Q: The target is a WKF domain-containing protein from Carpediemonas membranifera.

Target sequence: MPSSKQTVEKKERKERESSTSRIEKKQSFVKNSMTDESVENVKTYLKQWSLKNREKENTWKFHKRTQKRIQALMFQKDVLSKNYFDMACKYFTESKGAARDAVIADARKIIDDNERASDAKKEANKPVVRRAKKLLEDLDEFE

Starting minibinder: MSKEEILDKAYDELLSHGYEFASKVNELNKEEKKKGNEEPSEEYKKKLRNLKREFLSKAKEIAKELRDKYGLKDEADDFLFYAMDLVAIVIN

The two are predicted to dock like this:
Amino acid sequence: MPSSKQTVEKKERKERESSTSRIEKKQSFVKNSMTDESVENVKTYLKQWSLKNREKENTWKFHKRTQKRIQALMFQKDVLSKNYFDMACKYFTESKGAARDAVIADARKIIDDNERASDAKKEANKPVVRRAKKLLEDLDEFE
Amino acid sequence: MSKEEILDKAYDELLSHGYEFASKVNELNKEEKKKGNEEPSEEYKKKLRNLKREFLSKAKEIAKELRDKYGLKDEADDFLFYAMDLVAIVIN
Repeated sequence: MPSSKQTVEKKERKERESSTSRIEKKQSFVKNSMTDESVENVKTYLKQWSLKNREKENTWKFHKRTQKRIQALMFQKDVLSKNYFDMACKYFTESKGAARDAVIADARKIIDDNERASDAKKEANKPVVRRAKKLLEDLDEFE
Repeated sequence: MSKEEILDKAYDELLSHGYEFASKVNELNKEEKKKGNEEPSEEYKKKLRNLKREFLSKAKEIAKELRDKYGLKDEADDFLFYAMDLVAIVIN
């Protein structure tokens, strides 16, 4: 597991590090690199998952890469609407193991990095931070 | 160079490779879509694996430098996980 498995030394993180830019760089990469078709595949996956017990012909199957894409996308309201974000939250609420831990770690890092951001950056980050907090609340991991 | 500057340069280099990787995959996807096949061809799958391998090879070179030259072992591991996230974003 990545850095989320270990408690990173707090003293090294209190320096004015550029670690906040790594999450922002990845979010920009998501926006600039995913096609509409790839985003639709994510939406279809979440929708099929949410209806799998209700529809007789539902053929939802677990797909690890799509799950990783959800993890990368779910905090971006410009990419996934609130409806699909809510599905993603429920998806990870019912998940066990490493994927759940990874999305929790991402959400916590978003919030932590934002606390050290400039006022202008905090304003721009409000939607992403709101989603990170909502995810943690849904998973009963809010701190 | 400080630890922060070393890492910033490493992540910028990785993302430069990441954007190139994504651009090549997008072009490959356009070509496959033109064929009208309902499922990916074996040629597409082979080319996609090669693009992924090329990108990750570059990520591993950078991680090796972080580890061997700068002694940043934990940071190199985090860097490789970040690279794998970029792959997941690009490849469906």

A: All structures and binding changes here are computed predictions, not laboratory measurements.

Q: The first round puts valine in place of the binder's Lys3, which pairs with target Glu12, and tyrosine in place of Leu15, which rests on target Lys25 and Phe29. Does this bring stronger predicted binding?

A: No, it about matches the starting design, which remains the parent, the design each round builds on. Val3 loses the salt bridge, while Tyr15 keeps leucine's contacts and hydrogen-bonds to the target's Lys26 backbone. Gains and losses may cancel.

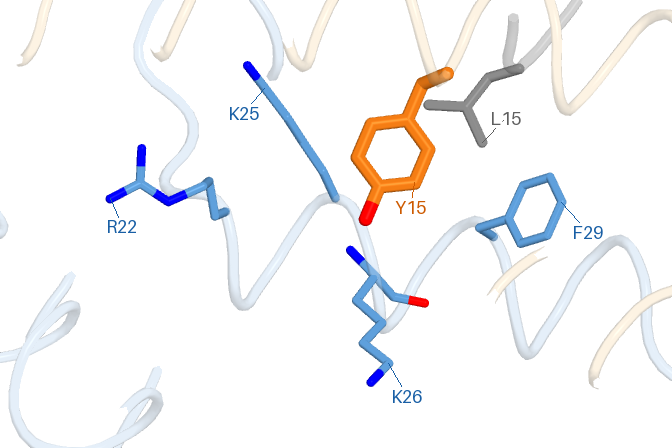
Tyrosine in place of Leu15, with the old side chain gray, the new one orange, and target Arg22, Lys25, Lys26 and Phe29 blue. These views use one predicted model apiece and draw its polar contacts as dashes; the text goes by what most predictions agree on, which may be fewer bonds.

Q: What verdict would you give phenylalanine in place of both Leu15 and Gly18, which grazes target Phe29?

A: Very unfavourable; predicted binding drops sharply. The model finds no reliable placement for the binder. Since position 15 accepted tyrosine, crowding at position 18 seems the likelier cause.

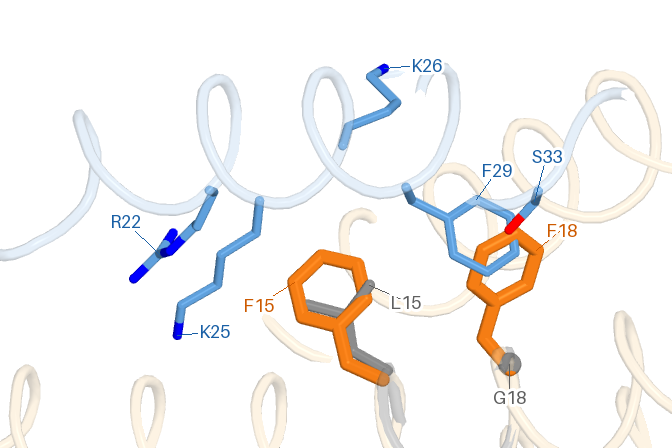
Phenylalanines in place of Leu15 and Gly18, overlaid on the parent's pose near target Lys25 and Phe29.

Q: The binder's Asp12 pairs with target Lys25, and Ala22 sits against target Phe29. How would binding shift with asparagine in place of Asp12 and glutamate in place of Ala22?

A: It would likely weaken greatly, and no convincing complex emerges. Removing a charge partner for the lysine could hurt, as could putting a carboxylate beside an aromatic ring.

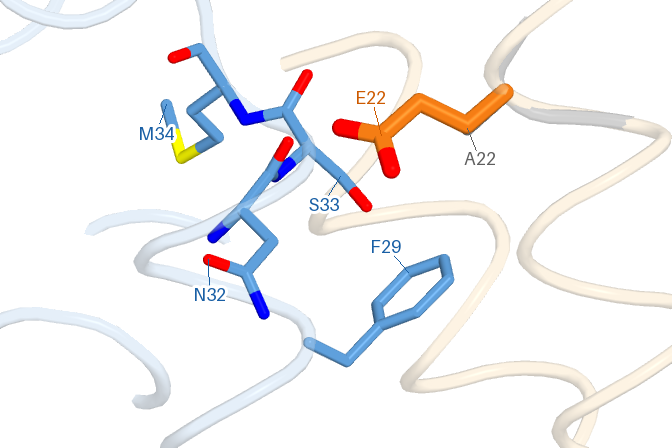
Glutamate in place of Ala22, overlaid on the parent's pose near target Phe29 and Ser33.

Q: Can you tell me how binding shifts, if at all, with serine in place of that same Ala22 and arginine in place of Lys60, which has no lasting target contact?

A: It shifts upward in the prediction, and this becomes the parent. The binder settles differently, with Ser22 hydrogen-bonding to target Ser33, while Arg60 stays uninvolved. A small hydroxyl plausibly suits this polar neighbour, though the replacements are not tested apart.

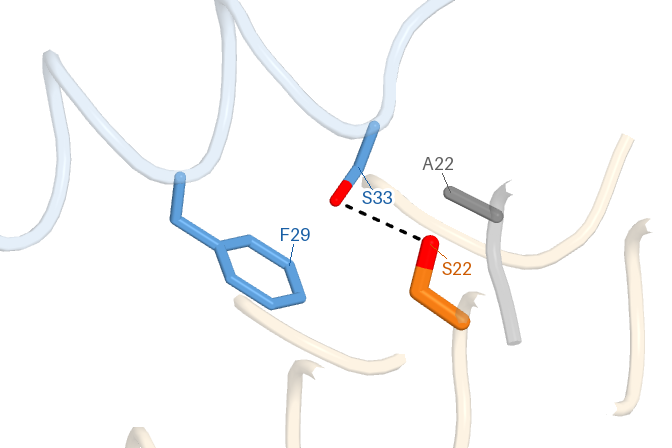
Serine in place of Ala22, beside target Phe29 and Ser33.

Q: On the binder's third helix, Asp78 pairs with target Lys109, and Ala88 lies against target Lys68 while its backbone bonds to target Arg69. Determine whether binding rises with glutamate in place of Asp78 and aspartate in place of Ala88.

A: No, predicted binding falls. Neither new residue holds a contact, and the binder's Ser22 loses its hydrogen bond. Acids near lysines look attractive, but reach and fit apparently matter as well as charge.

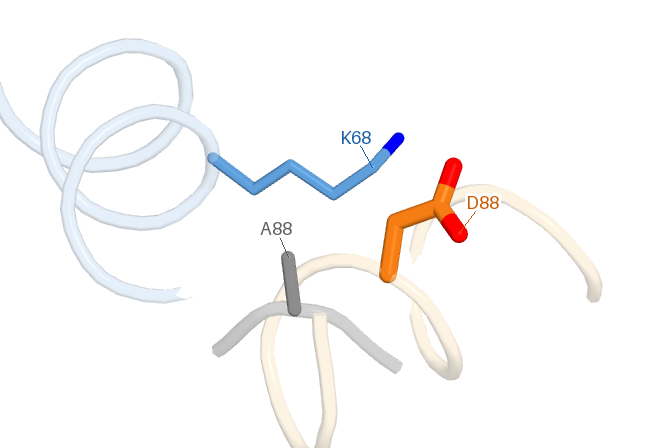
Aspartate in place of Ala88, with target Lys68.

Q: Take threonine in place of Ser22, the partner of target Ser33, and leucine in place of Phe79, which makes no regular target contact. Is this a tighter or looser binder than the parent?

A: Tighter, as modelled, and both replacements carry forward. Thr22 keeps the hydrogen bond and also packs against target Ser33, probably through its extra methyl group. Leu79 gains no contact, though it could help indirectly.

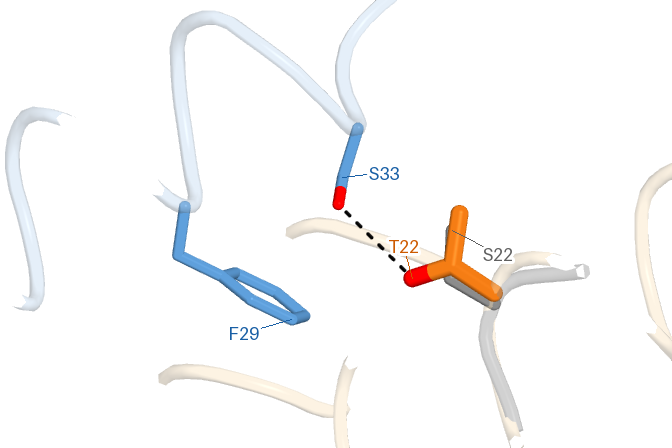
Threonine in place of Ser22, beside target Phe29 and Ser33.

Q: The binder's Tyr82 lies along target Arg22 and Lys26, hydrogen-bonding to their backbones. Its Asp85 pairs with that lysine, touches target Ala72 and sits near target Asp106. Do aspartate in place of Tyr82 and asparagine in place of Asp85 strengthen binding?

A: No, predicted binding is far weaker, with no dependable pose. Losing the ring and the salt bridge together probably strips away the hold on target Lys26.

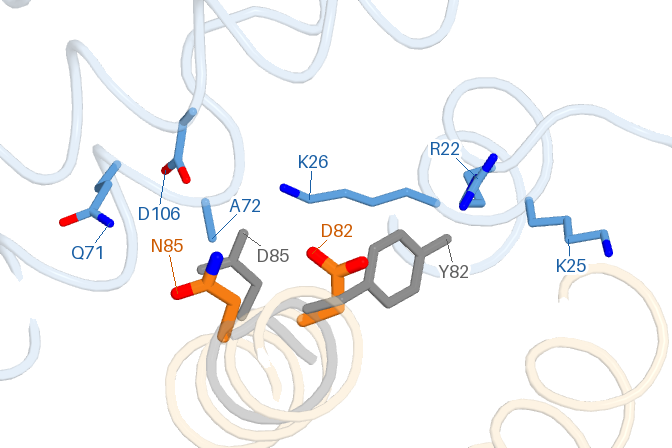
Aspartate in place of Tyr82 and asparagine in place of Asp85, overlaid on the parent's pose near target Arg22, Lys26 and Asp106.

Q: What is your verdict on phenylalanine in place of that Tyr82, with aspartate in place of Phe81, which has no consistent target contact?

A: Favourable; computed binding goes up, giving a new parent. Asp81 forms a salt bridge with target Lys109, and Phe82 keeps the packing without the hydrogen bonds. The binder's Asp78 also gains a bridge to target Arg22. Added charge pairing may explain the gain, and the hydroxyl seems dispensable.

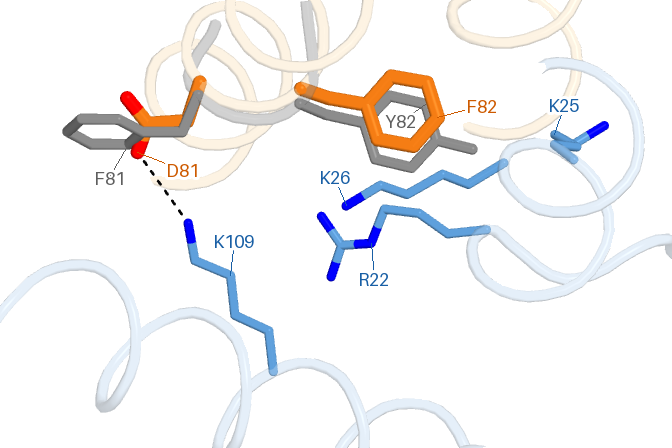
Phenylalanine in place of Tyr82 and aspartate in place of Phe81, with target Arg22, Lys26 and Lys109.

Q: The binder's Tyr19 packs against target Phe29 and Asn32 and bonds to the Phe29 backbone, while Thr22 engages target Ser33. How would binding shift with threonine in place of Tyr19 and serine in place of Thr22?

A: It would probably weaken. Thr19 only brushes target Phe29, and Ser22 keeps its hydrogen bond but loses the packing. Both smaller side chains seem to leave this patch less covered.

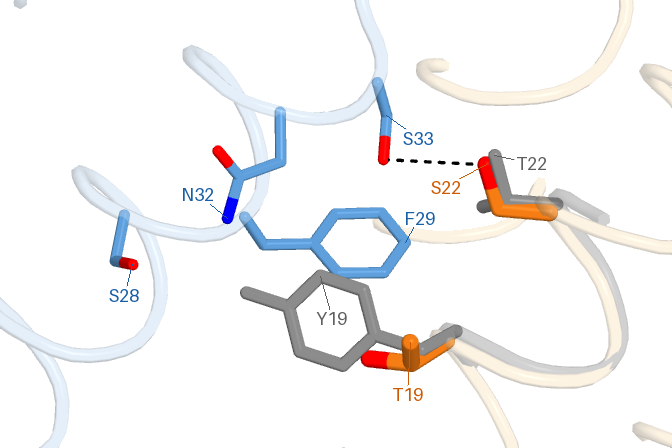
Threonine in place of Tyr19 and serine in place of Thr22, with target Phe29, Asn32 and Ser33.

Q: How does binding shift, if at all, with tryptophan in place of that Tyr19 and glycine in place of Ala88, the neighbour of target Lys68 and Arg69?

A: It shifts far downward in the prediction, and the binder's position becomes uncertain. Tryptophan may not fit where tyrosine does, and glycine removes a packing methyl and tends to loosen helices. Either could be responsible.

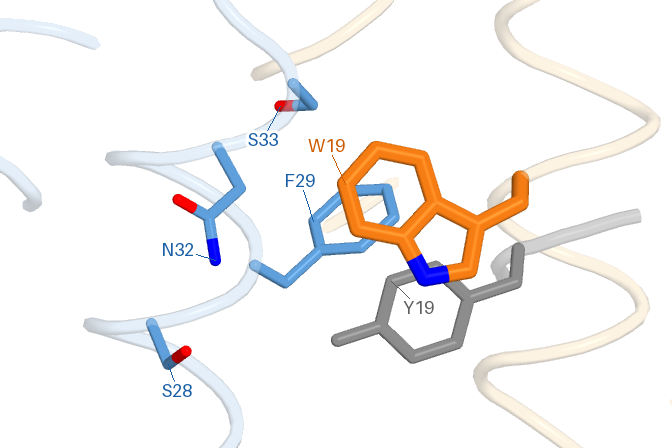
Tryptophan in place of Tyr19, overlaid on the parent's pose near target Phe29 and Asn32.

Q: Determine whether binding rises with alanine in place of Thr22, which holds target Ser33, and tyrosine in place of Phe82, which lies on target Arg22 and Lys26.

A: No, it is predicted to fall. Tyr82 regains its backbone hydrogen bonds, but Ala22 hardly reaches the target, and the binder's Asp8 and Asp78 lose bridges to target Lys25 and Arg22. This suggests at least one of the reversed replacements matters beyond Asp81, which is still present.

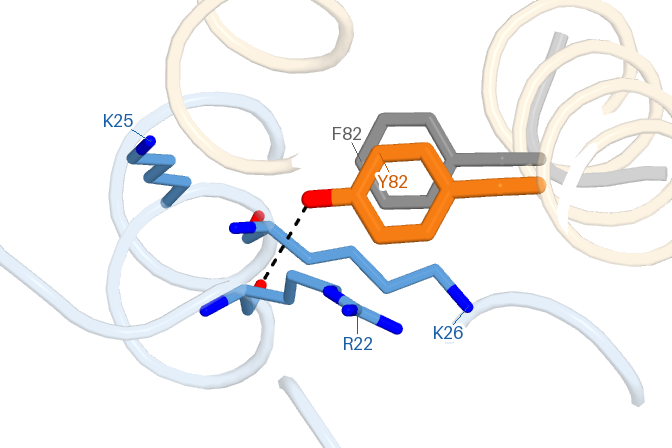
Tyrosine in place of Phe82, with target Arg22, Lys25 and Lys26.

Q: Consider lysine in place of Tyr19, which covers target Phe29 and Asn32, and arginine in place of the binder's Lys33, which skims target Glu37. Tighter or looser than the parent?

A: Much looser, by prediction. Lys19 scarcely meets target Phe29, Arg33 holds no contact, and the binder moves, losing Thr22's hydrogen bond. A flexible, charged chain is probably a poor substitute for the ring.

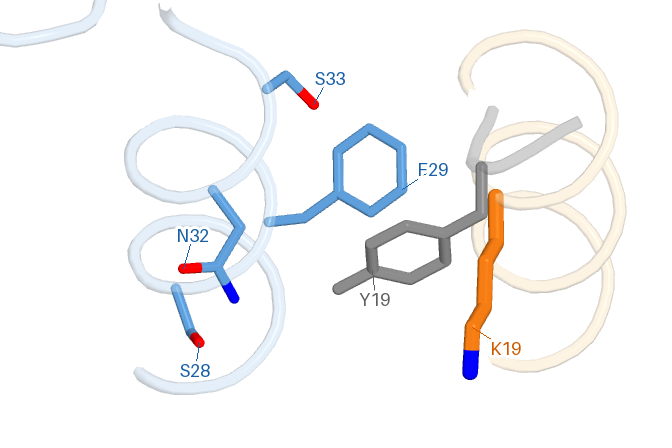
Lysine in place of Tyr19, with target Phe29, Asn32 and Ser33.

Q: The binder's Tyr11 hydrogen-bonds to target Arg22 and packs against it and target Lys25. Does glutamine in place of Tyr11, with aspartate in place of Tyr19 over target Phe29, bring stronger binding?

A: No, computed binding weakens drastically, leaving no trustworthy arrangement. The first helix loses both tyrosine rings, and smaller polar groups presumably cannot supply their broad packing surfaces.

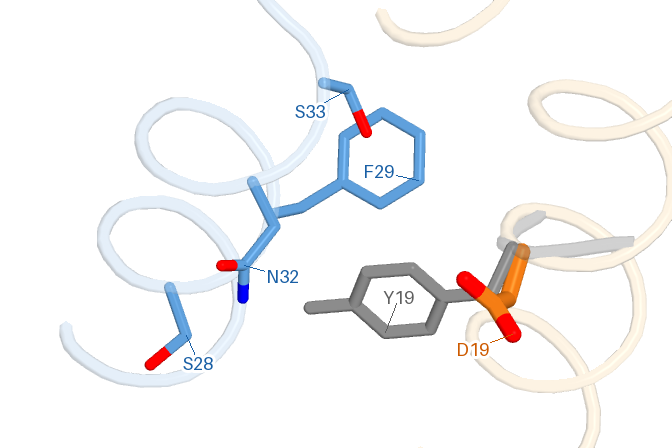
Aspartate in place of Tyr19, overlaid on the parent's pose near target Phe29 and Asn32.

Q: What verdict would you give asparagine in place of that Tyr11 and phenylalanine in place of Leu15, which touches target Lys25 and Phe29?

A: Strongly unfavourable; predicted binding goes down, and the model cannot settle the complex. Losing Tyr11 is a plausible cause, but Phe15 also features in both of its rounds' steep drops, so it remains suspect.

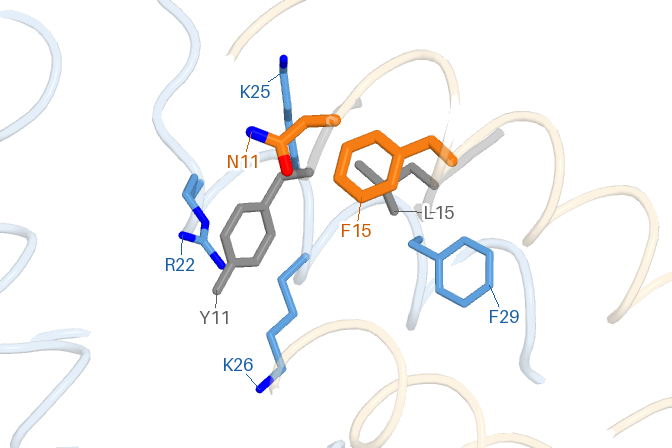
Phenylalanine in place of Leu15 and asparagine in place of Tyr11, overlaid on the parent's pose near target Arg22, Lys25 and Phe29.

Q: How would binding shift with valine in place of both Tyr11, on target Arg22 and Lys25, and Ala88, beside target Lys68 and Arg69?

A: It would likely weaken a great deal. Val11 reaches only target Arg22. Val88 packs against both neighbours but loses the backbone hydrogen bond, and the binder's Asp8, Asp78 and Asp81 each lose a salt bridge. Despite new bridges to target Arg22, the changed shapes seem to disturb the charge network.

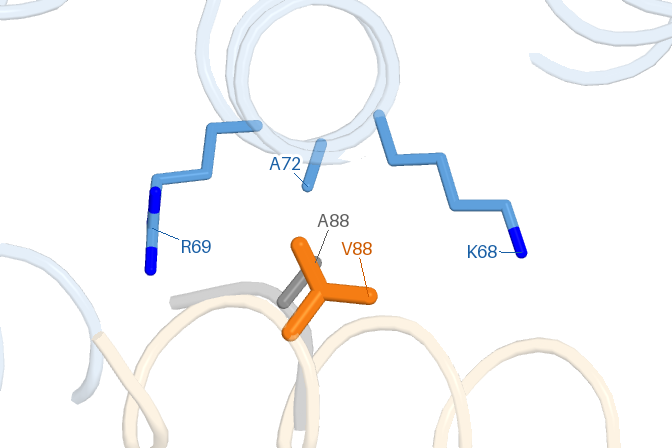
Valine in place of Ala88, with target Lys68, Arg69 and Ala72.

Q: Can you tell me how binding shifts with valine in place of that Ala88 and tryptophan in place of Phe82, which rests on target Arg22 and Lys26?

A: It shifts downward in the prediction. Trp82 additionally reaches target Lys25, and Val88 again trades its hydrogen bond for packing. The binder's Asp8 and Tyr11 lose that lysine, and Asp78 loses target Arg22, so the larger ring may displace useful contacts.

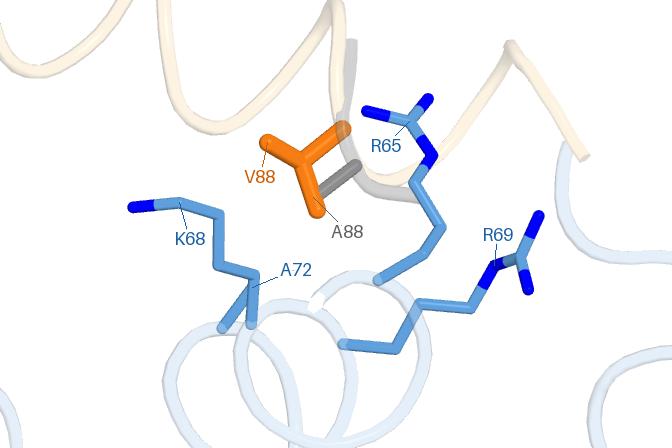
Valine in place of Ala88, with target Arg65, Lys68, Arg69 and Ala72.

Q: Which design is best overall?

A: The parent from round eight, carrying Thr22, Arg60, Leu79, Asp81 and Phe82. It is predicted to bind far better than the starting design, with a confidently modelled interface.

Final sequence: MSKEEILDKAYDELLSHGYEFTSKVNELNKEEKKKGNEEPSEEYKKKLRNLKREFLSKAREIAKELRDKYGLKDEADDLLDFAMDLVAIVIN

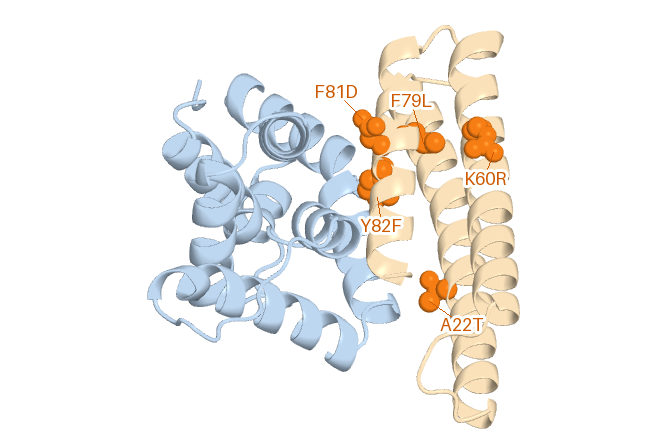
The final complex, with the target pale blue, the binder pale orange, and side chains that differ from the start as orange spheres.

Q: What does this target want from a binder?

A: The predictions favour nonpolar cover for target Phe29, supplied by the binder's Leu15, Tyr19, Leu86, Ile89 and Val90. They favour tyrosine at 11 and phenylalanine at 82 along the stems of target Arg22, Lys25 and Lys26, threonine at 22 for target Ser33, and alanine at 88 beside target Lys68 and Arg69.

Binder aspartates meet the target's positive charges: 8 and 12 pair with Lys25, 78 with Arg22 and Lys109, 81 with Lys109, and 85 with Lys26.

The predictions argue against replacing Tyr11, Tyr19 or Ala88, adding bulk at 18, placing glutamate at 22, using aspartate or tryptophan at 82, or neutralising Asp12 or Asp85. Because every round pairs two replacements, these preferences are inferences, firmest where several rounds agree.